The starting design was a 71-residue helical minibinder, modelled against an LD-carboxypeptidase C-terminal domain-containing protein from Bacteroidota. Its N-terminal end and first three helices sat against a largely helical patch of the target. All effects on binding described here, like the structures, were computed rather than measured.

Target sequence: MPITYPQNTDEAIKNIRDILFGENVSYKFEGHSFNKNGTVNSVVVGGNLSILYSLLGSKSQLNTDGKILFLEDLDEYLYHIDRMMQALKRSGMLENLSGLMIGGMNGMNDNTIPFGKTAEEIIRDVVSEYTYPVAFNIPAGHVNDNLPLLFGEKVNFSVETNQVLIRS

Starting binder: SSFLDRLWKYYDQPEKVVARVRQLKDVFIRQGISKDERRELHRELFDALIARAPEPNPEIDAAKESFLANP

Backbone model:
């Protein structure tokens, strides 16, 4: 059952019941020009980029090997996004992914002297050497986003030229 | 598989059940679902989960009551 962005509370409840009790739940998003096409079946992990970055080198560091990694952040400086992505790369967290999902990079701030790239451009450039599927703008709005209900579960992640499909 | 199907896999690990249902509660709240509707959704989910169990699990029963009290 495809999950759409709800227009009202009754629609939100219907979508939630479909997720809770239905089968073959799916999410569909428009493609993004920065996406890397491909299809994988793997467990989704991740969350807030700043939090995952803060755990690097600790016993709580997230194990991303063989996983689909989801990243999002809010109200960060662009130079800090770059620093955090480079740190994840140096730590080995980005090299053995099955796929990468980039959610909202919202409320980004810039310095007086502009960084020169958007958050999405920063991320694209950091992961440019890897061949796994990458999708940006997933999901677009965090207020009505049910995607976190799939974290820790195996999904089919399919990135195509015009669309992205995530199916449980 | 549904959320219920995946939650059932953790039935003998009540702390994981609670963690997953807490994620669900966060989604309910972010979507503006009323307290009464959230309570009913929690009830439906836990009733379905418990109905699958051959025997009662007091920790799951306690989790149900906790989420019904503060949905």
């Amino acid at each position: 059952m495809p999950i759409t962005y709800p227009q009202n509370t009754d629609e939100a409840i219907k979508n939630i019941r479909d997720i809770l009790f239905g089968e073959n739940v799916s999410y569909k998003f428009e493609g993004h020009s920065f996406n890397k096409n491909g299809t994988v079946n793997s467990v989704v992990v991740g969350g807030n980029l700043s939090i995952l970055y803060s755990l690097l080198g600790s016993k709580s560091q997230l194990n991303t090997d063989g996983k689909i990694l989801f990243l999002e952040d809010l109200d960060e400086y662009l130079y800090h996004i770059d620093r955090m992505m480079q740190a994840l790369k140096r730590s080995g967290m980005l090299e053995n992914l099955s796929g990468l999902m980039i959610g909202g990079m919202n409320g980004m701030n810039d310095n007086t002297i502009p960084f020169g790239k958007t958050a999405e451009e920063i991320i694209r450039d950091v992961v440019s050497e890897y061949t796994y599927p990458v999708a940006f703008n997933i999901p677009a709005g965090h207020v009505n986003d049910n995607l976190p209900l799939l974290f820790g579960e195996k999904v089919n992640f399919s990135v195509e030229t015009n669309q992205v499909l995530i199916r449980s | 598989s549904s959320f219920l199907d995946r939650l059932w896999k953790y039935y003998d690990q009540p702390e994981k059940v609670v963690a997953r249902v807490r994620q669900l509660k966060d989604v309910f709240i972010r979507q503006g679902i009323s307290k009464d509707e959230r309570r009913e959704l929690h009830r439906e989910l836990f009733d379905a989960l418990i109905a699958r169990a051959p025997e009662p699990n007091p920790e799951i029963d306690a989790a149900k009551e906790s989420f019904l009290a503060n949905p």

The binder's Ser2, Phe3 and Leu4 hydrogen-bonded to the backbone of target Ile19 and Leu20. Its Phe3, Leu24, Val27, Phe28, Ile33 and Leu45 covered a hydrophobic surface formed by target Ile13, Ile16, Ile19, Leu20, Phe21 and Leu149. Binder Arg6 and Arg20 formed salt bridges with target Glu153, and binder Glu44 formed one with target Arg17. This design served as the first lead.

Round 1 changed tyrosine 10 to methionine, leucine 24 to glutamine and glutamate 44 to tryptophan, and the binder was expected to bind far less tightly. It could not be placed reliably on the target. Leu24 had rested on target Leu20 and Leu149, an awkward setting for a polar amide, while Glu44 had touched target Arg17 and Phe21. Tyr10 had only grazed the target. The blame could not be divided among the three.

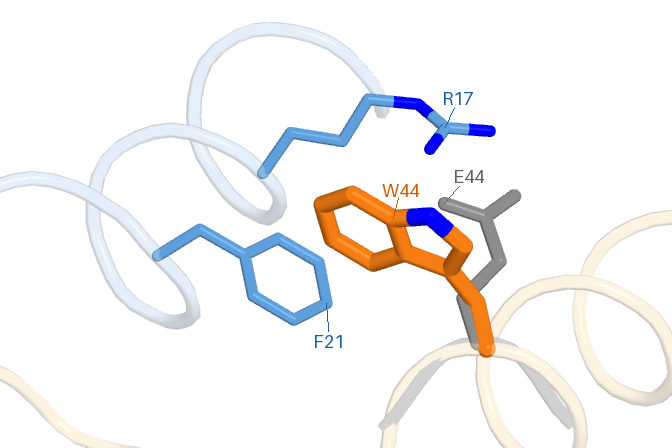
Glutamate 44 to tryptophan near target Arg17 and Phe21, with the variant laid onto the earlier design's pose (old side chain gray, new one orange, target residues blue). Throughout, dashed lines are the polar contacts of just the one model drawn; the discussion ignores those that don't recur across predictions.

In round 2, phenylalanine 3 to leucine, glutamine 31 to glutamate and glutamate 37 to lysine together produced a predicted loss in binding, with no dependable pose. Phe3 had covered target Ile19, Leu20 and Leu149, which a smaller leucine might do less well. Glutamate also lacks the hydrogen-bond donor that Gln31 had offered the backbone of target Asn144. Any separate effect of Lys37 was hidden.

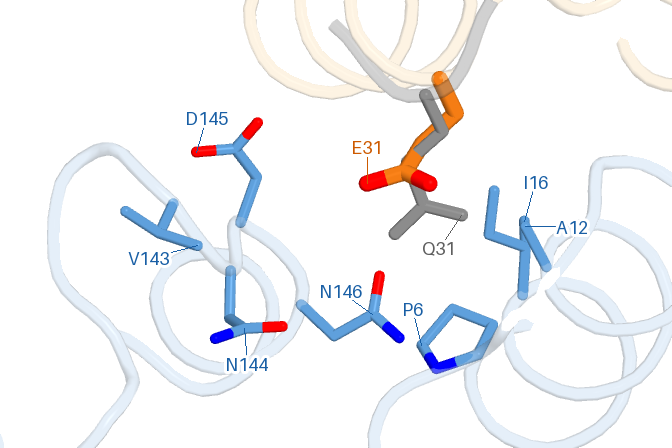
Glutamine 31 to glutamate, with target Ala12, Asn144, Asp145 and Asn146.

The round 3 variant, with isoleucine 33 to valine, leucine 41 to serine and leucine 45 to isoleucine, was a weaker predicted binder than the current lead. The original residues had leaned on target Ile13, Arg17 and Phe21, respectively. Shrinking two and reshaping the third plausibly loosened the fit, though the model gave no reliable complex to inspect.

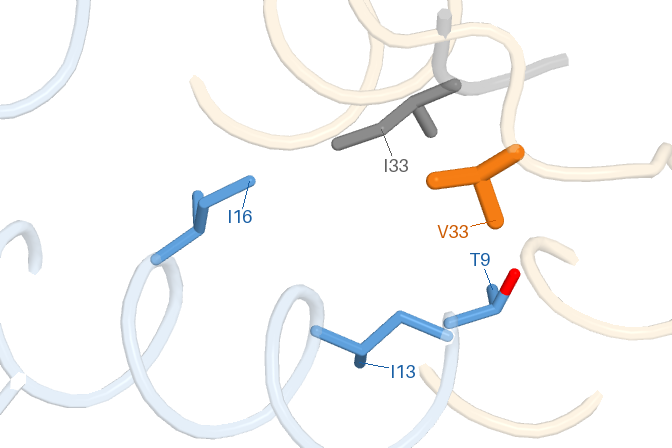
Isoleucine 33 to valine, with target Thr9, Ile13 and Ile16.

Round 4 tried serine 2 to isoleucine alone, and the variant seemed, in the model, to bind less strongly than the current lead. Its position on the target was uncertain. Ser2 had hydrogen-bonded to the backbone of target Leu20 beside Phe21. Isoleucine has no hydroxyl and adds branched bulk, so I would infer that this spot suited something small and polar.

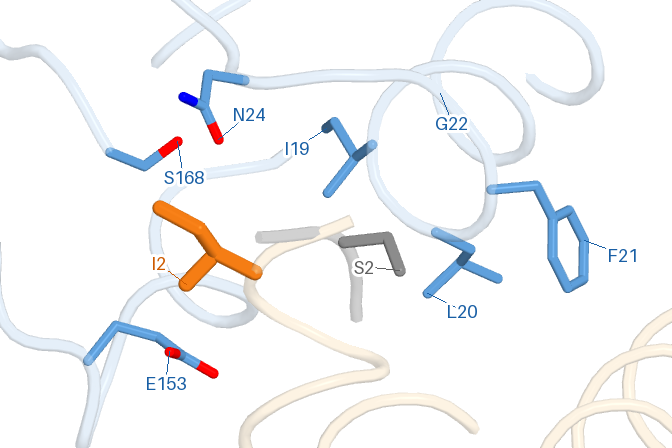
Serine 2 to isoleucine, with target Ile19, Leu20, Phe21 and Gly22.

With alanine 48 to serine in round 5, the binder was expected to bind about as tightly. Both side chains only brushed target Phe21, so the added hydroxyl had little to work with. Binder Arg6 gained a hydrogen bond to the backbone of target Leu149, but the substitution was not kept.

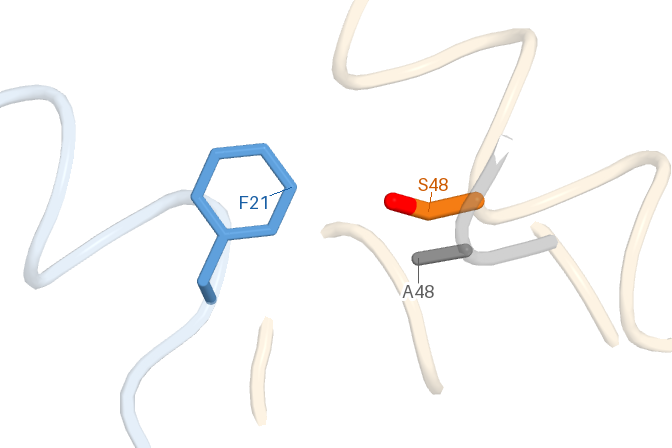
Alanine 48 to serine, next to target Phe21.

Round 6 introduced arginine 20 to isoleucine, glutamine 31 to glutamate and glutamate 37 to aspartate, for a predicted loss in binding. No trustworthy pose emerged. Isoleucine could replace neither Arg20's salt bridge with target Glu153 nor its hydrogen bonds to the backbone of target Leu149 and Phe151. Meanwhile, Asp37 retained a negative charge at a position near target Asp10, and Glu31 added another. Any of these might have contributed.

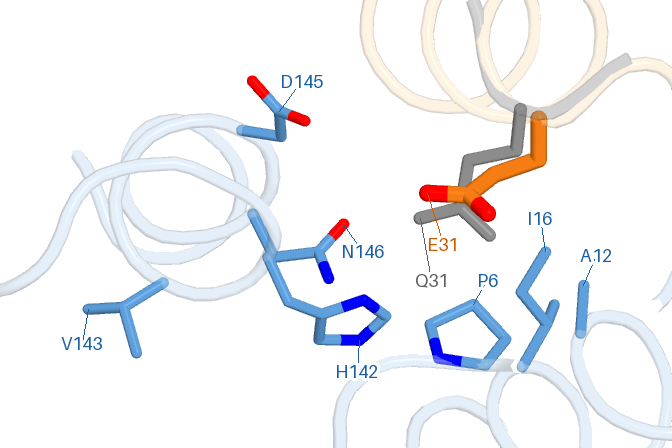
Glutamine 31 to glutamate, with target Ala12, His142, Asp145 and Asn146.

The glutamine 31 to arginine variant of round 7 was little different from the current lead in predicted binding. Arginine kept the contact with target Ala12 and the hydrogen bond to Asn146, while exchanging Asn144 for His142 and Asp145. That looked like an even trade, and the lead stayed as it was.

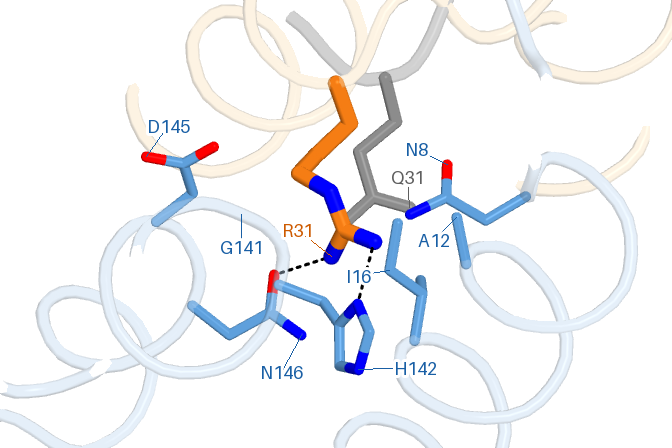
Glutamine 31 to arginine, with target Ala12, His142, Asp145 and Asn146.

Round 8 changed phenylalanine 3 to histidine, and the model suggested much weaker binding than for the current lead. The variant found no convincing placement. Phe3 had lain against target Ile19, Leu20 and Leu149. Histidine is also a ring, but smaller and more polar, and these greasy side chains offer its nitrogens no partners. As a lone substitution, it pointed to a need for hydrophobic bulk here.

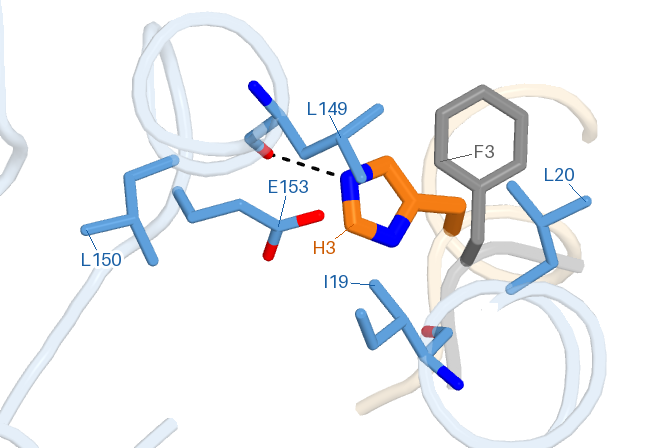
Phenylalanine 3 to histidine, with target Ile19, Leu20 and Leu149.

With glutamine 31 to tyrosine in round 9, the binder was expected to hold on about as tightly. The ring met target Ala12, Ile16 and Asp145, and the hydrogen bond to target Asn146 survived. Elsewhere, binder Ser1 and Arg6 gained hydrogen bonds while Arg20 lost its salt bridge with target Glu153. The contacts shifted without a net benefit, so Gln31 remained.

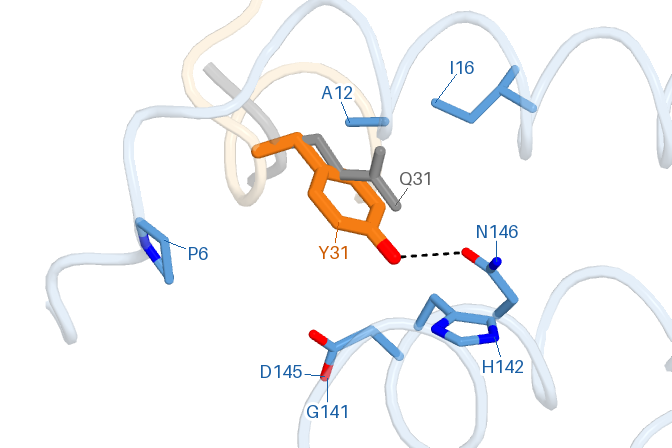
Glutamine 31 to tyrosine, with target Ala12, Ile16, Asp145 and Asn146.

Introduced into the current lead in round 10, glutamate 44 to threonine produced a predicted loss in binding and left the pose unresolved. Glu44 had paired with target Arg17 and lain against Phe21. Threonine is short, branched and less comfortable in a helix, so lost reach or a disturbed helix could explain the result without charge being the cause.

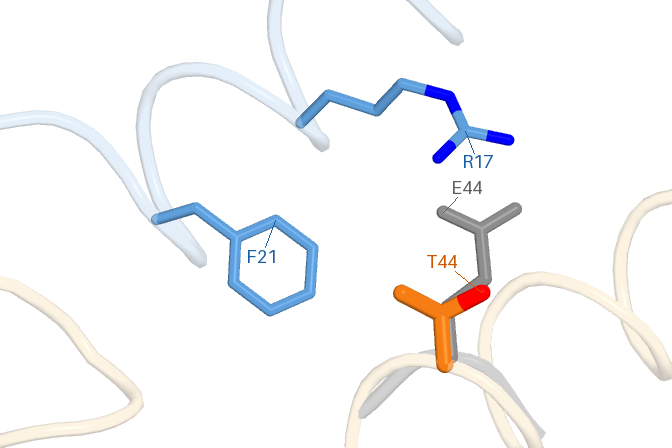
Glutamate 44 to threonine, with target Arg17 and Phe21.

The round 11 variant, glutamine 31 to alanine, roughly matched the current lead in predicted binding and was not adopted. Alanine gave up the hydrogen bonds to target Asn144 and Asn146 and merely grazed Ile16. Since arginine, tyrosine and alanine all performed like glutamine, the contacts at binder position 31 probably contributed little, however good they looked.

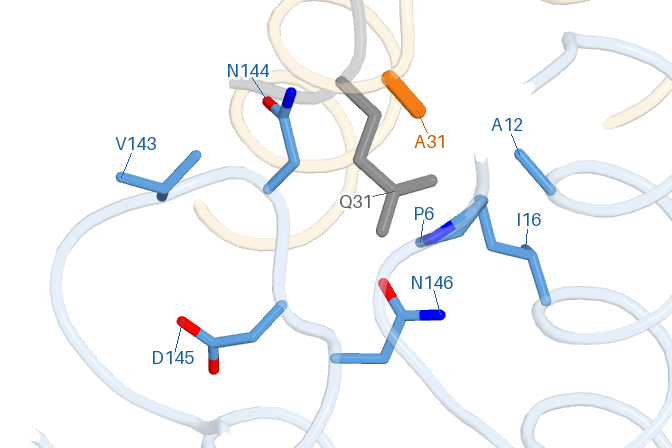
Glutamine 31 to alanine, with target Ile16, Asn144 and Asn146.

Round 12 tried glutamate 37 to asparagine, which appeared in the model to bind more strongly than the current lead. Glu37, on the third helix, had sat near the like-charged target Asp10. The neutral amide kept the contact with target Ile13 and added a hydrogen bond to Asn8. Relief of repulsion was a likely explanation, and the gain came despite lost hydrogen bonds at binder Ser2 and Arg20. This variant became the current lead.

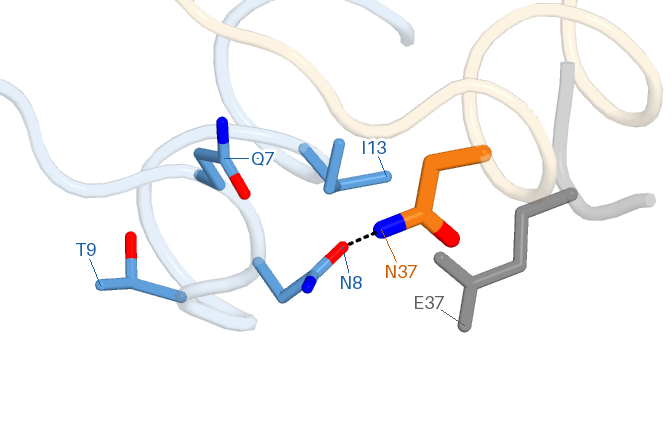
Glutamate 37 to asparagine, with target Asn8, Thr9 and Ile13.

With phenylalanine 28 to leucine added in round 13, the binder was expected to bind more tightly. Both residues rested on target Ile16 from the second helix. Binder Ile33 lost its own contact with that residue, and Asn37 lost its bond to target Asn8, so the contacts did not explain the gain. Perhaps leucine simply fitted the space better. It was carried forward with Asn37.

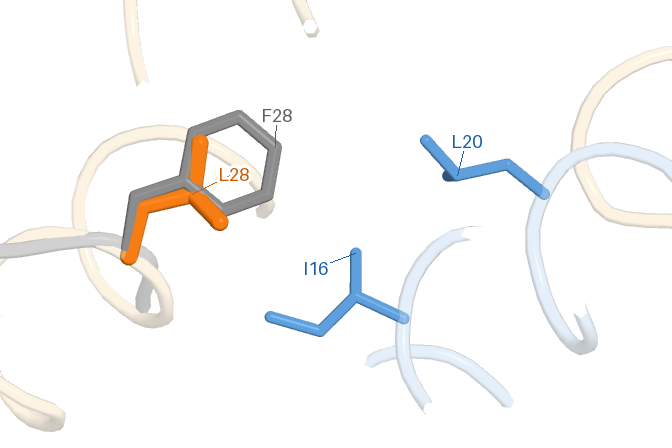
Phenylalanine 28 to leucine, with target Ile16 and Leu20.

Round 14 combined serine 2 to arginine, phenylalanine 3 to leucine and isoleucine 60 to phenylalanine, producing a large predicted loss in binding. Arg2 gave up serine's contact with target Phe21 and only skimmed nearby residues. Leu3 kept the backbone hydrogen bond to target Ile19 and still touched Leu20, but no longer reached Leu149. Position 60 made no lasting target contact either way. The N-terminal pair was the likelier cause, though nothing here was isolated.

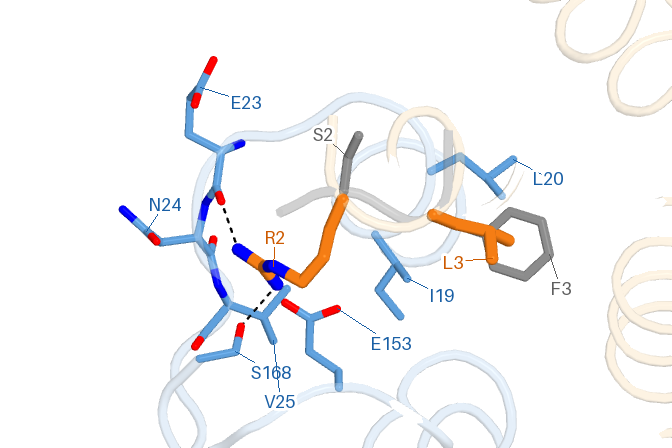
Serine 2 to arginine and phenylalanine 3 to leucine, with target Ile19, Leu20, Glu23 and Glu153.

The leucine 41 to isoleucine variant in round 15 was on a par with the current lead in predicted binding. Leucine had touched target Ile13 and Arg17, whereas isoleucine touched only Ile13. A hydrophobic residue of the same size apparently sufficed, and the lead kept Leu41.

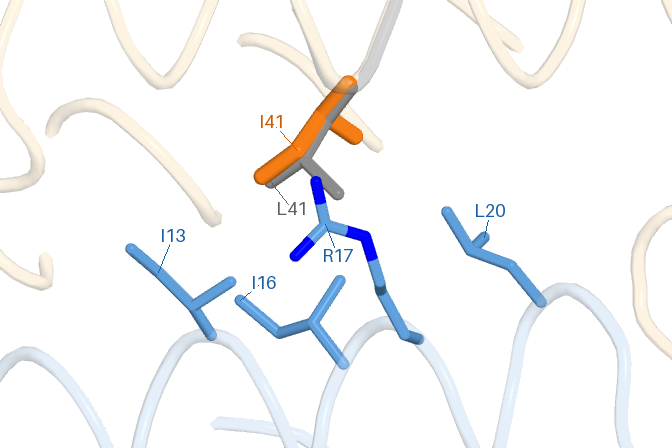
Leucine 41 to isoleucine, with target Ile13 and Arg17.

Round 16 changed glutamate 40 to asparagine, leucine 41 to alanine and glutamate 44 to leucine, and the variant was modelled to bind far less strongly. Position 40 lost a faint contact with target Arg17, Ala41 no longer rested on Ile13 or Arg17, and Leu44 lost the salt bridge and just brushed Phe21. Binder Ile33 and Asn37 also left target Ile13. Together, the substitutions seemed to loosen the third helix's hold.

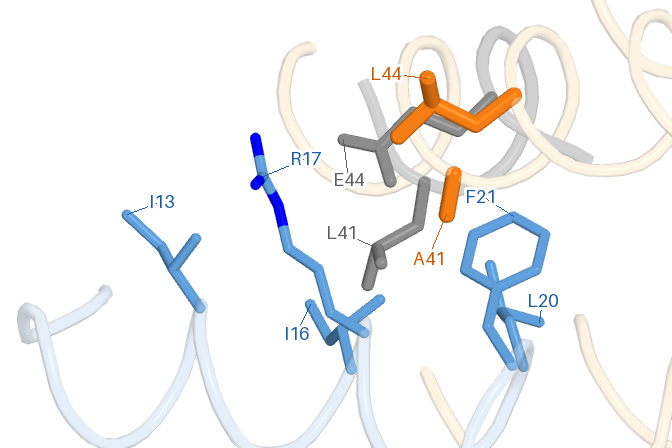
Leucine 41 to alanine and glutamate 44 to leucine, with target Ile13, Arg17 and Phe21.

With arginine 30 to lysine in round 17, the binder was expected to bind about as tightly. In the current lead, Arg30 formed a salt bridge with target Glu72. Lysine preserved it and also touched target Met1. Either positive side chain seemed adequate, and arginine stayed.

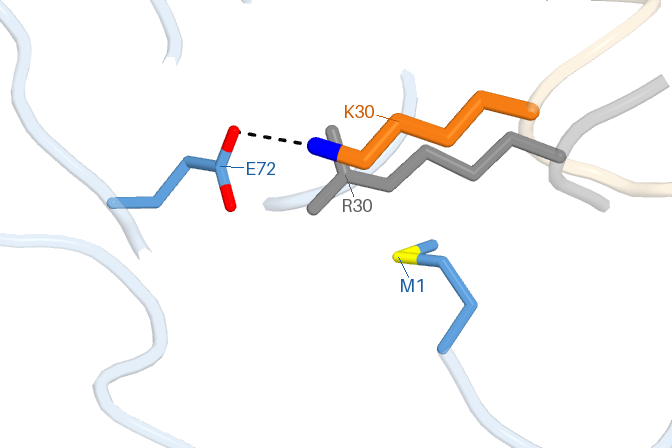
Arginine 30 to lysine, with target Met1 and Glu72.

In round 18, tryptophan 8 to glutamine, asparagine 37 to glutamine and glutamate 44 to arginine together produced a predicted gain in binding. Position 8 had no persistent target contact before or after, and Gln37 stayed neutral and against target Ile13. Arg44 still lay on target Phe21, but replaced the salt bridge to Arg17 with a like-charge approach. The contacts did not account for the improvement, although that salt bridge was evidently dispensable in this combination. All three substitutions entered the current lead.

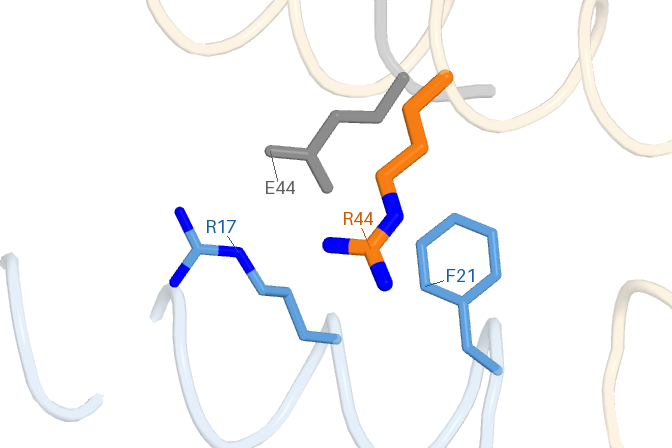
Glutamate 44 to arginine, with target Arg17 and Phe21.

The round 19 variant, with arginine 6 to tyrosine, arginine 20 to leucine and leucine 41 to glutamine, was a much weaker predicted binder than the current lead. It could not be positioned with any certainty. Both arginines had formed salt bridges with target Glu153, and had hydrogen-bonded to the target backbone at Leu149 and Gly152, respectively. Leu41 had been making only light contact. Losing both charges was a plausible cause, though Gln41 could not be excluded.

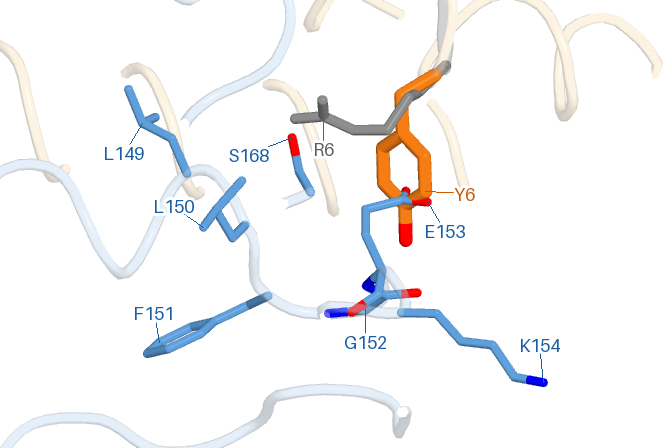
Arginine 6 to tyrosine near target Leu149, Gly152 and Glu153, with the variant laid onto the earlier design's pose.

The best design overall came from round 18. It was predicted to bind far better than the start, with a well-defined modelled interface, and carried tryptophan 8 to glutamine, phenylalanine 28 to leucine, glutamate 37 to glutamine and glutamate 44 to arginine.

Its sequence: SSFLDRLQKYYDQPEKVVARVRQLKDVLIRQGISKDQRRELHRRLFDALIARAPEPNPEIDAAKESFLANP

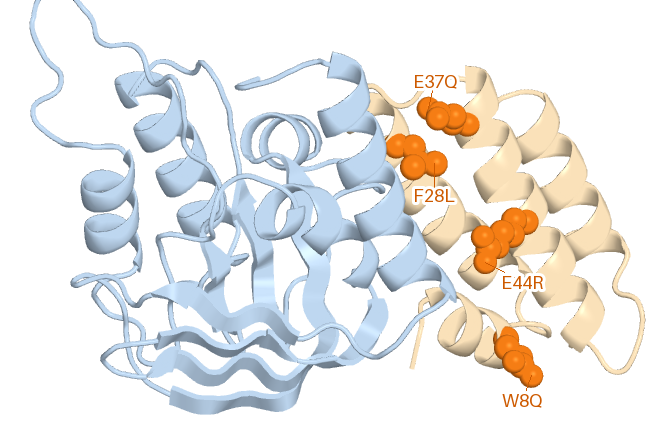
The whole final complex, with the target pale blue, the binder pale orange and side chains that differ from the start as orange spheres.

For this target, the predictions favored a binder whose N-terminal segment bonded to the backbone of target Ile19 and Leu20, with a small polar residue at position 2 and phenylalanine at 3. They favored leucine over phenylalanine at 28 against target Ile16, and a neutral amide at 37 near target Asp10. At 44, the leads always had a long side chain lying on target Phe21, with either charge. Hydrophobic residues at 24, 33, 41 and 45, and arginines at 6 and 20 facing target Glu153, also looked worth keeping, though that evidence came mostly from combined substitutions. Position 31 was permissive, 48 accepted serine, and 30 accepted either arginine or lysine opposite target Glu72.

The things to avoid, by these predictions, were bulk at binder position 2, a polar ring at 3, negative charge at 37, threonine at 44, and combinations that stripped hydrophobic cover from the third helix or removed both arginines beside target Glu153.